Designing an antibody Fv against a RelE/ParE family toxin

The surface covered by this antibody Fv spans two helices and the N-terminal strand of a type II toxin-antitoxin system RelE/ParE family toxin from Flavobacteriaceae. It mixes hydrophobic patches with charged side chains. Every structure and binding effect here is computed, not measured.

Target: MVEVVWRKLALKQLNEAYTFIKKDSLPAAEKVRDEIFDKAEALKLNPEIYPIDKYRKDNDGSVRAFEVYHYRIAYQITKSQIRILIVRHSKREPFKY

Starting design: VH: QVQLQQSGPELVRPGASVKMSCKASGYDSEDDFEHWVKQRPGQALEWIGMIIPETVFVTLNQKFRGKATLNVDKSSNTAYMQLSSLTSEDSAVYYCARHQGGKYYWGQGTTLTVSS VL: DIQMTQSPASLSASVGETVTITCRASENIYGSLTWYQQKQGKSPQLLVYNAATLKEGVPSRFSGSGSGTQFSLKINSLQPEDFGGYFCQHSRLLLATFGGGTKLEVK

The predicted pose of the binder on its target:
Amino acid sequence: MVEVVWRKLALKQLNEAYTFIKKDSLPAAEKVRDEIFDKAEALKLNPEIYPIDKYRKDNDGSVRAFEVYHYRIAYQITKSQIRILIVRHSKREPFKY
Amino acid sequence: QVQLQQSGPELVRPGASVKMSCKASGYDSEDDFEHWVKQRPGQALEWIGMIIPETVFVTLNQKFRGKATLNVDKSSNTAYMQLSSLTSEDSAVYYCARHQGGKYYWGQGTTLTVSS
Amino acid sequence: DIQMTQSPASLSASVGETVTITCRASENIYGSLTWYQQKQGKSPQLLVYNAATLKEGVPSRFSGSGSGTQFSLKINSLQPEDFGGYFCQHSRLLLATFGGGTKLEVK
């Protein structure tokens, strides 16, 4: 069974999203944070539940993404890990990576 | 694999504060979540909170807000917990634990005795 | 918050017997459950993670099973060193929760 591992950049982006939401509502910030962690953890049971990430450059099909509230969470399925790559606001100008 | 070394036992008086440490060594994973846990004699484990060393993001169990303060020194890879306004209810073994890859790695525990 | 209900709280058994300890989650935790052994005065020792994956070096007489909300730890042919404390944990990053524990005593 593969484990979910967070890239340092993704943890920093999650913290930025949390801090931004918290300016308006602490309960909303906590709810979004918890849902992102819970959905990421659940990927070990069904890694391919979400669509392939269209913003990933040269995606061989291993990078997928889901959305929570207005945030897009991209992850990569590897042989040994599910790697959480980024957490980005989905309503900002599209950025290919 | 990560190894955790906690500071030694503490004997303190009611009303005081104490600061205990948890030094990590060994393999360093891309993610790292440092937890603190309380266990009174004969009782179940109780989660105090978590700190993400990379961002210094802290989440506390509501029961421990105002009681526990979590910090980390990234340069020495050492996590700290301070407990304030000590009472006899704070007498317990305190564990640090590091979550990496779905598993918890535990320190040996720090015994705190709060006595008049 | 997710609550973990562990049973039994205490259990008496003889060397050579087979025992089962259960842990129930208040909601679906999929397979995010860890079993520990804890001897008095010692830190928890990992036995099983992800519900059924045995940690390297743990004797094969230990086995974990379950998913969703119902989980079990089975110990076949108890040895003298198996007596002590056991508990489950919902292996979650934020608000990790623990079962109340089971004290396994020699009959």

Numbering is sequential along each chain. Binder residues carry VH or VL, and all others belong to the target. Each round applies swaps to the incumbent, the best design so far.

Round 1. Problem: Is the variant with VH E30R, D31Y and G102R plus VL Y30I a weaker or stronger partner for the target? Solution: Far weaker, the prediction says. In the incumbent, VH E30 pairs with R83, VH D31 hydrogen-bonds to the W6 backbone, VH G102 grazes E3 and VL Y30 rests on L45. The variant has no reliable placement. Arginine facing R83 may be repelled, but no swap is tested alone.

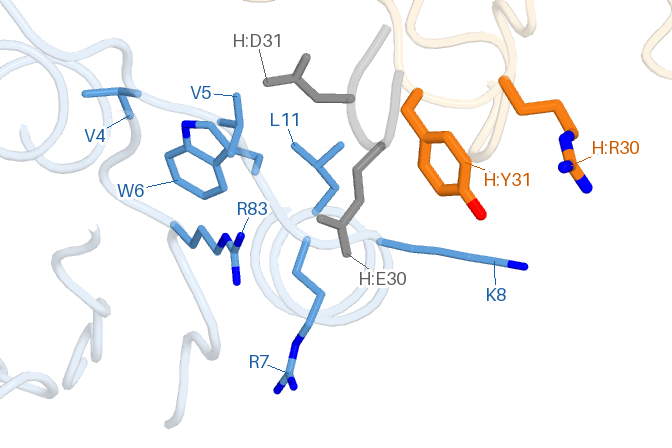
VH D31Y and E30R near W6, R7 and R83, with old side chains gray, new ones orange and target residues blue. Dashes in these pictures mark polar contacts in a single prediction; a bond that most other predictions lack is treated as absent in the text.

Round 2. Problem: How would you describe the impact of VH G102N with VL R92V on binding? Solution: Strongly negative, by prediction. VH G102 in CDR-H3 brushes E3, and VL R92 in CDR-L3 forms a salt bridge with D38. Valine cannot supply that charge, which may be why no dependable complex emerges.

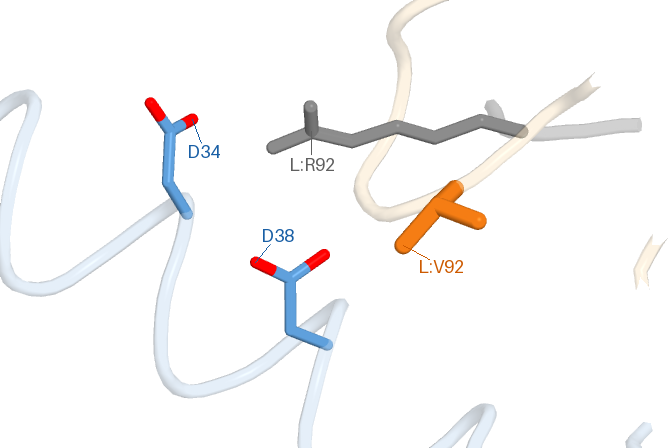
VL R92V near D34 and D38, with the variant laid onto the incumbent's pose.

Round 3. Problem: If the VH E30W and F57Y variant were made, would it lose grip on the target? Solution: Yes, its modelled grip would loosen greatly. Tryptophan removes the acid facing R7 and R83, while tyrosine adds a hydroxyl to the CDR-H2 ring lying against Y18 and R33. The new placement is too uncertain to show which matters.

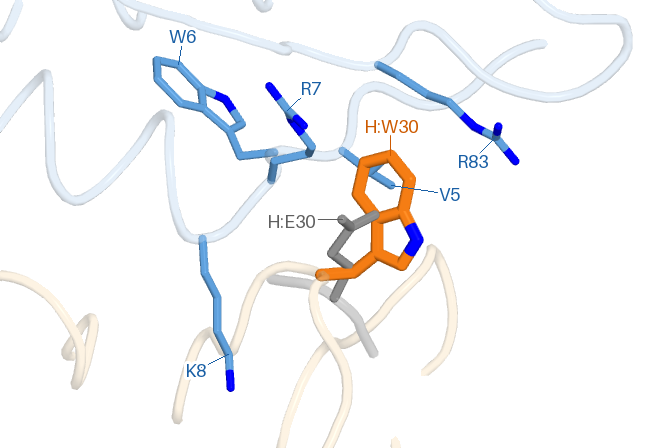
VH E30W near R7, K8 and R83.

Round 4. Problem: Is the VL S32N and R92I variant going to bind the target worse? Solution: Yes, far worse in the prediction. VL S32 only skims K44, whereas VL R92 pairs with D38. Losing that charge seems the likelier cause, though the variant never settles convincingly on the target.

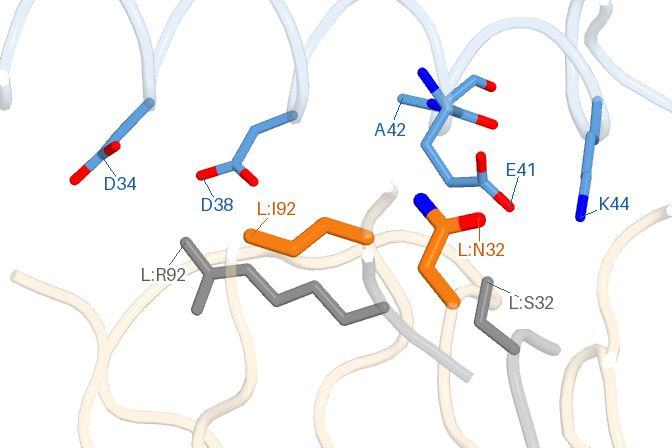
VL S32N and R92I near D38, E41 and K44.

Round 5. Problem: How do VH F57Y and G102N change binding to the target? Solution: They are predicted to erode it severely. Both enlarge residues at the interface, one against Y18 and R33, the other beside E3. Crowding is plausible, but without a trustworthy pose it remains a guess.

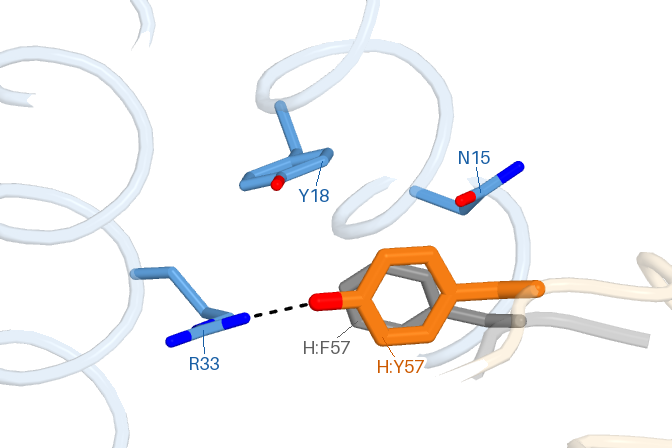
VH F57Y near N15, Y18 and R33.

Round 6. Problem: Is the variant with VH G102Y and VL G31M a weaker or stronger partner? Solution: Much weaker, it appears from the model. The original glycines lightly touch E3 and L45, respectively, and the variant finds no clear fit. Glycine may leave room, or permit loop shapes, that bulky residues cannot.

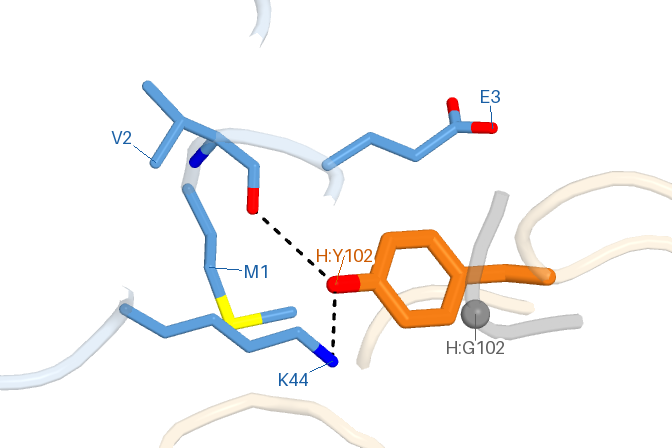
VH G102Y near M1, E3 and K44.

Round 7. Problem: What is the impact of VL G31R with R92W on binding? Solution: Very negative, the computation suggests. A long side chain replaces the glycine by L45, and a neutral ring replaces the partner of D38. The arginine added in CDR-L1 apparently cannot compensate, and the docking is unresolved.

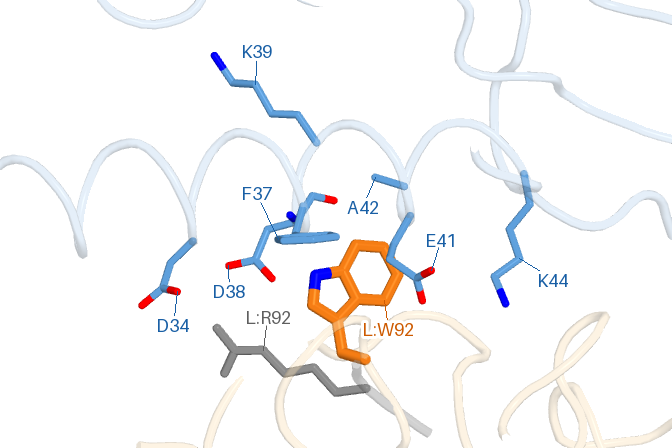
VL R92W near F37, D38 and E41, with the variant superposed on the incumbent's pose.

Round 8. Problem: Would a variant with VH F57Y and VL Y30R lose grip on the target? Solution: Yes, its predicted grip would loosen. VH F57 lies against Y18 and R33, and VL Y30 covers L45. Charged arginine may suit that leucine poorly, though the variant's position is uncertain and VH F57Y has also failed in other company.

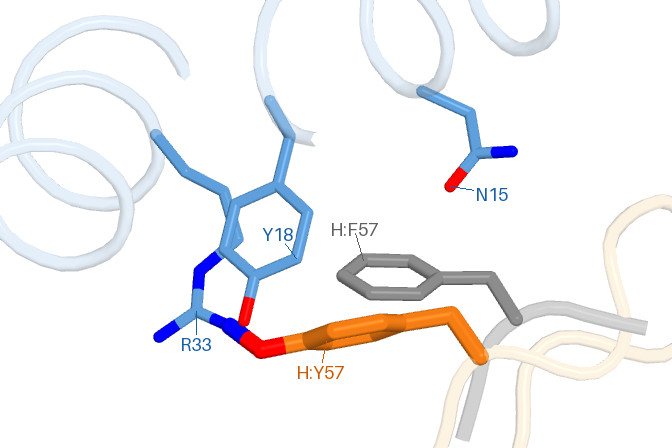
VH F57Y beside N15, Y18 and R33.

Round 9. Problem: Is the VH T55V and VL L93I variant going to bind worse? Solution: No, it is predicted to bind better, and it becomes the incumbent. VH V55 keeps threonine's contacts with K12 and N15, with a methyl in place of the hydroxyl. VL I93 stays on F37 and now reaches E41, adding a backbone hydrogen bond, while VL N50 settles against K44. These modest changes probably refine the fit, and they share the credit.

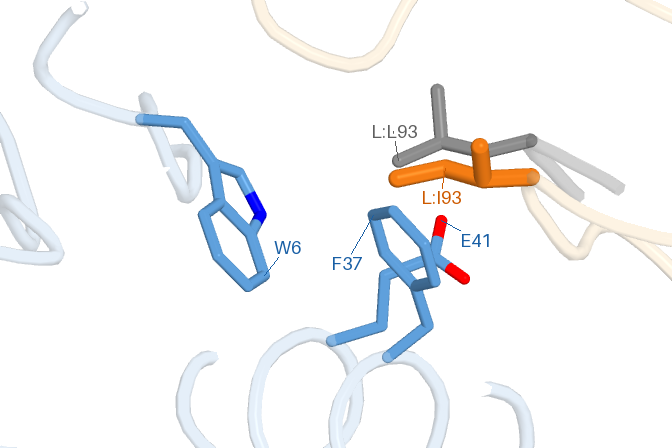
VL L93I near W6, F37 and E41.

Round 10. Problem: How do VH G102H and VL R92H change binding? Solution: They sharply erode computed binding. One histidine replaces the glycine grazing E3 and V4. The other, shorter than arginine and mostly neutral, is probably a poor partner for D38. No credible arrangement is found.

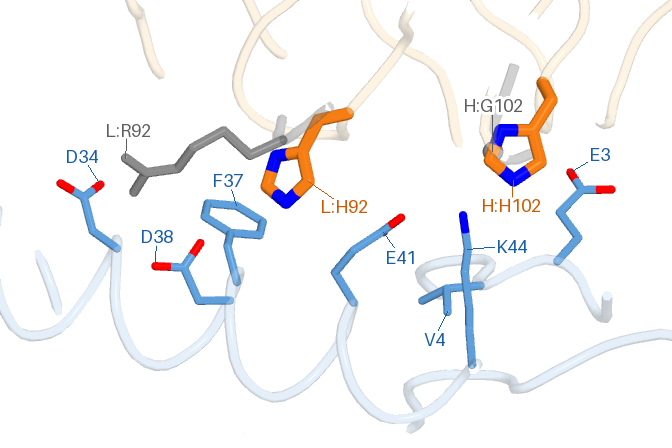
VL R92H and VH G102H near E3, V4 and D38.

Round 11. Problem: Is the VL Y49L and R92G variant a weaker or stronger partner? Solution: Weaker, as modelled. Framework residue VL Y49 had only grazed E3, while VL R92 held D38, and neither replacement keeps a stable contact. The VH E54 bridge to K12, VL N50 packing on K44 and VL I93 bond to E41 also go, suggesting a wider loosening.

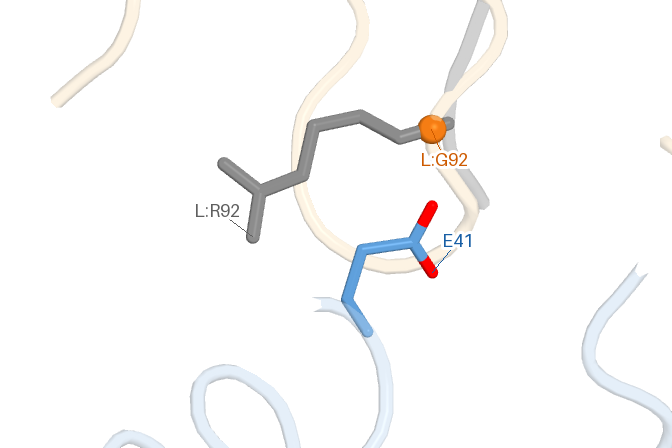
VL R92G near E41, with the old binder laid onto the new pose.

Round 12. Problem: How would you describe the impact of VH F33V, E54W and G101N with VL L94V? Solution: Heavily negative for predicted binding. The swaps shrink VH F33, which touches W6, L11 and F37, and VL L94, which touches R33, D34 and F37. They also remove the acid paired with K12 and enlarge a glycine near E3 and V5. With no firm pose, the causes cannot be separated.

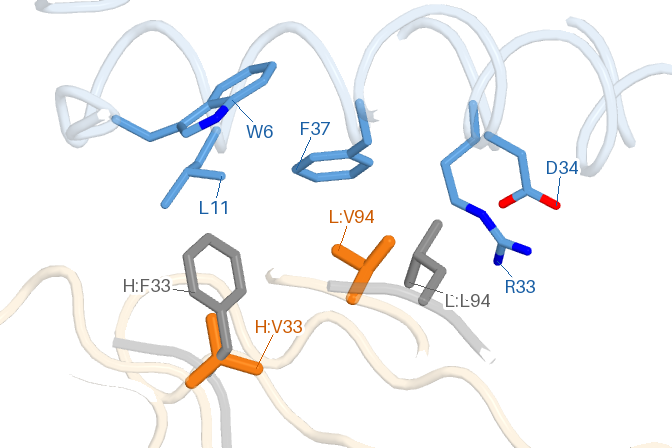
VL L94V and VH F33V near W6, L11, D34 and F37.

Round 13. Problem: If the VH F33H and VL L94P variant were made, would it lose grip? Solution: Yes, its grip is expected to loosen a great deal. VH H33 loses hold of W6, L11 and F37, and VL P94 merely brushes D34 and F37 where leucine lay snugly. VH F57 gains F37 and VL Y30 gains A42, but contacts with R7, K12 and K44 are lost elsewhere. Uncovering the area around F37 from both chains may be the cost.

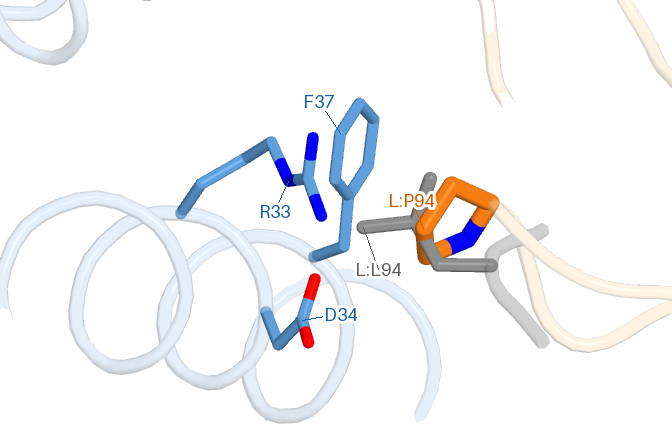
VL L94P near R33, D34 and F37.

Round 14. Problem: Is the variant with VH E30G and VL R92E going to bind worse? Solution: Yes, far worse, according to the model. Glycine gives up the salt bridge to R83, and glutamate sets a negative charge where arginine met D38. Repulsion is plausible, although the pose is too doubtful to confirm it.

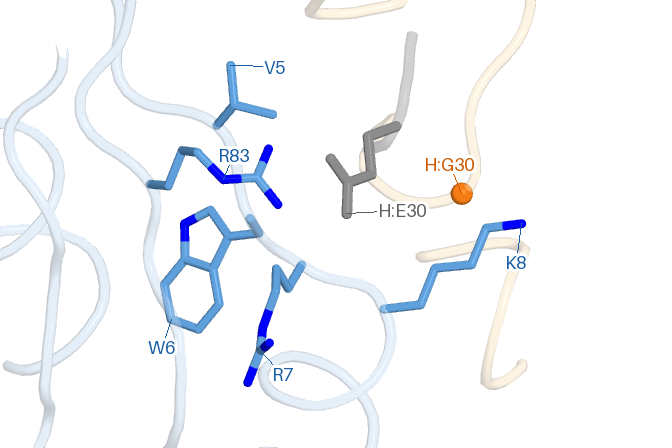
VH E30G near R7 and R83, with the variant laid onto the incumbent's pose.

Round 15. Problem: How do VH S29H, F57M, Q100R and K103L change binding? Solution: They boost predicted binding, and this variant becomes the incumbent. VH M57 keeps Y18 and R33 and adds L14 and N15, perhaps because flexible methionine follows the helix better than a rigid ring. VH R100 now grazes E3, and VH I52 gains F37. VH H29 loses serine's faint touch on V5, and VH L103, like the lysine before it, makes no lasting contact. Methionine is the visible candidate, but it is not tested alone.

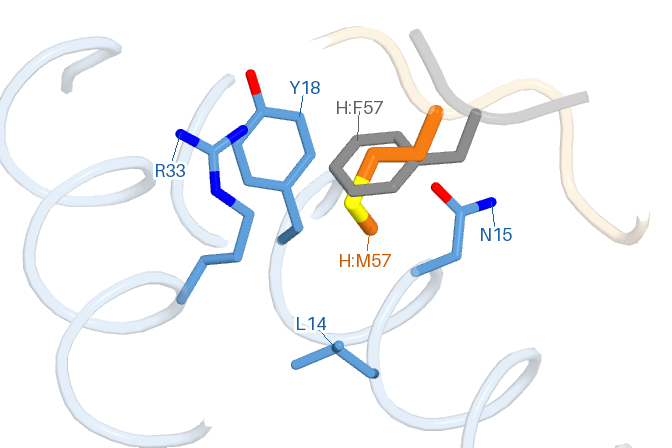
VH F57M near L14, N15, Y18 and R33.

Round 16. Problem: Is the variant with VH D31V, T59Y and H99E plus VL R92N a weaker or stronger partner? Solution: Far weaker by prediction, and it docks differently. VH V31 lets go of V5 and W6, and VH Y59 bonds to the V4 backbone instead of R33. VH E99 leaves E41 to pair with K8, which VL N92 brushes in place of the bridge to D38. Removing several polar anchors together probably unseats the original arrangement.

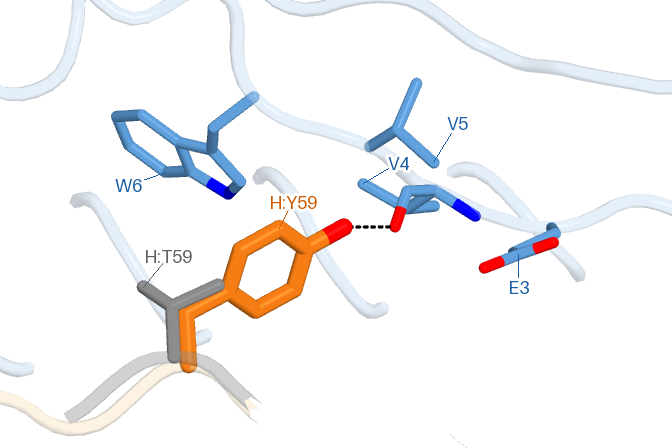
VH T59Y near E3, V4, V5 and W6, with the old binder laid onto the new pose.

Round 17. Problem: What is the impact of VH F33V with VL L94Y on binding? Solution: Positive, the model indicates, and the variant takes over as incumbent. VL Y94 keeps leucine's contacts with D34 and F37, and also packs against and hydrogen-bonds to D38. VH V33 gives up W6, L11 and F37. Nearby, VH E30 trades its R83 bridge for a bond to the K8 backbone, VH E54 pairs with K8, and VH V55 takes over L11 from VH I52, while VH D31 leaves V5. Since VH F33V also appears in the setback of round 12, its effect may depend on its companions.

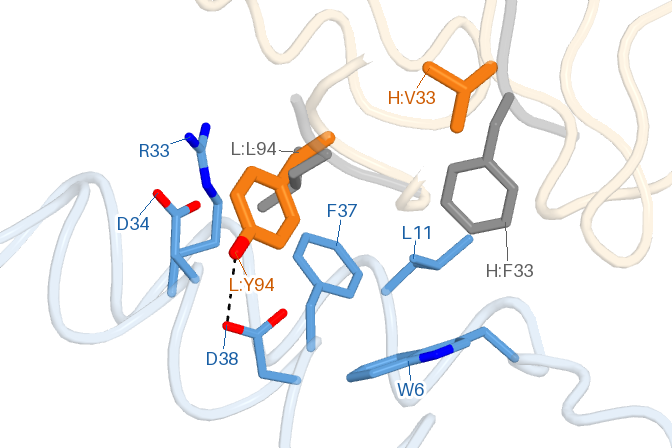
VL L94Y and VH F33V near W6, L11, F37 and D38.

The best design overall comes from round 17. It carries VH S29H, F33V, T55V, F57M, Q100R and K103L with VL L93I and L94Y. Its interface is modelled with confidence, and its predicted binding is far better than at the start.

Final design: VH: QVQLQQSGPELVRPGASVKMSCKASGYDHEDDVEHWVKQRPGQALEWIGMIIPEVVMVTLNQKFRGKATLNVDKSSNTAYMQLSSLTSEDSAVYYCARHRGGLYYWGQGTTLTVSS VL: DIQMTQSPASLSASVGETVTITCRASENIYGSLTWYQQKQGKSPQLLVYNAATLKEGVPSRFSGSGSGTQFSLKINSLQPEDFGGYFCQHSRIYLATFGGGTKLEVK

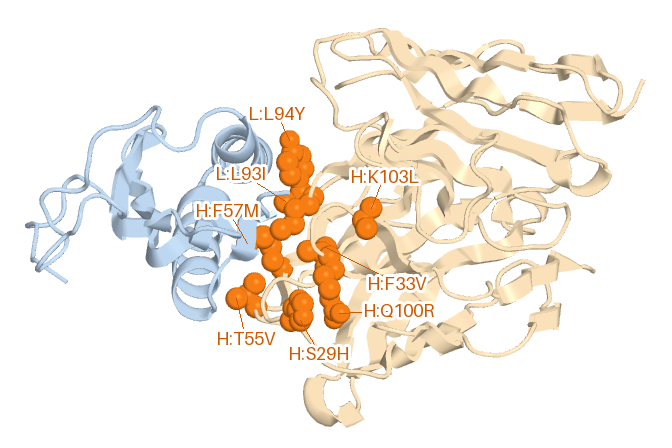
The whole final complex, with the target pale blue, the binder pale orange and side chains that differ from the start as orange spheres.

What does this target want from a binder? The predictions favor hydrophobic cover for F37, from VH I52, VL I93 and VL Y94, whose polar tip also suits D38. Along the L11 to Y18 helix they favor compact valine at VH 55 and flexible methionine at VH 57, and over L45 an aromatic at VL 30. Polar anchors complete the interface: VH D31 and E30 bond to the W6 and K8 backbones, VH E54 pairs with K8, VH T59 bonds to R33, and framework VH R65 pairs with the target's E30.

The predictions disfavor tyrosine at VH 57, proline at VL 94, side chains at the glycines VH 102 and VL 31, and replacing VH E30 or VL R92, although the latter's bridge to D38 is not among the final contacts. Every swap comes with others, so these cautions are inferences from combinations.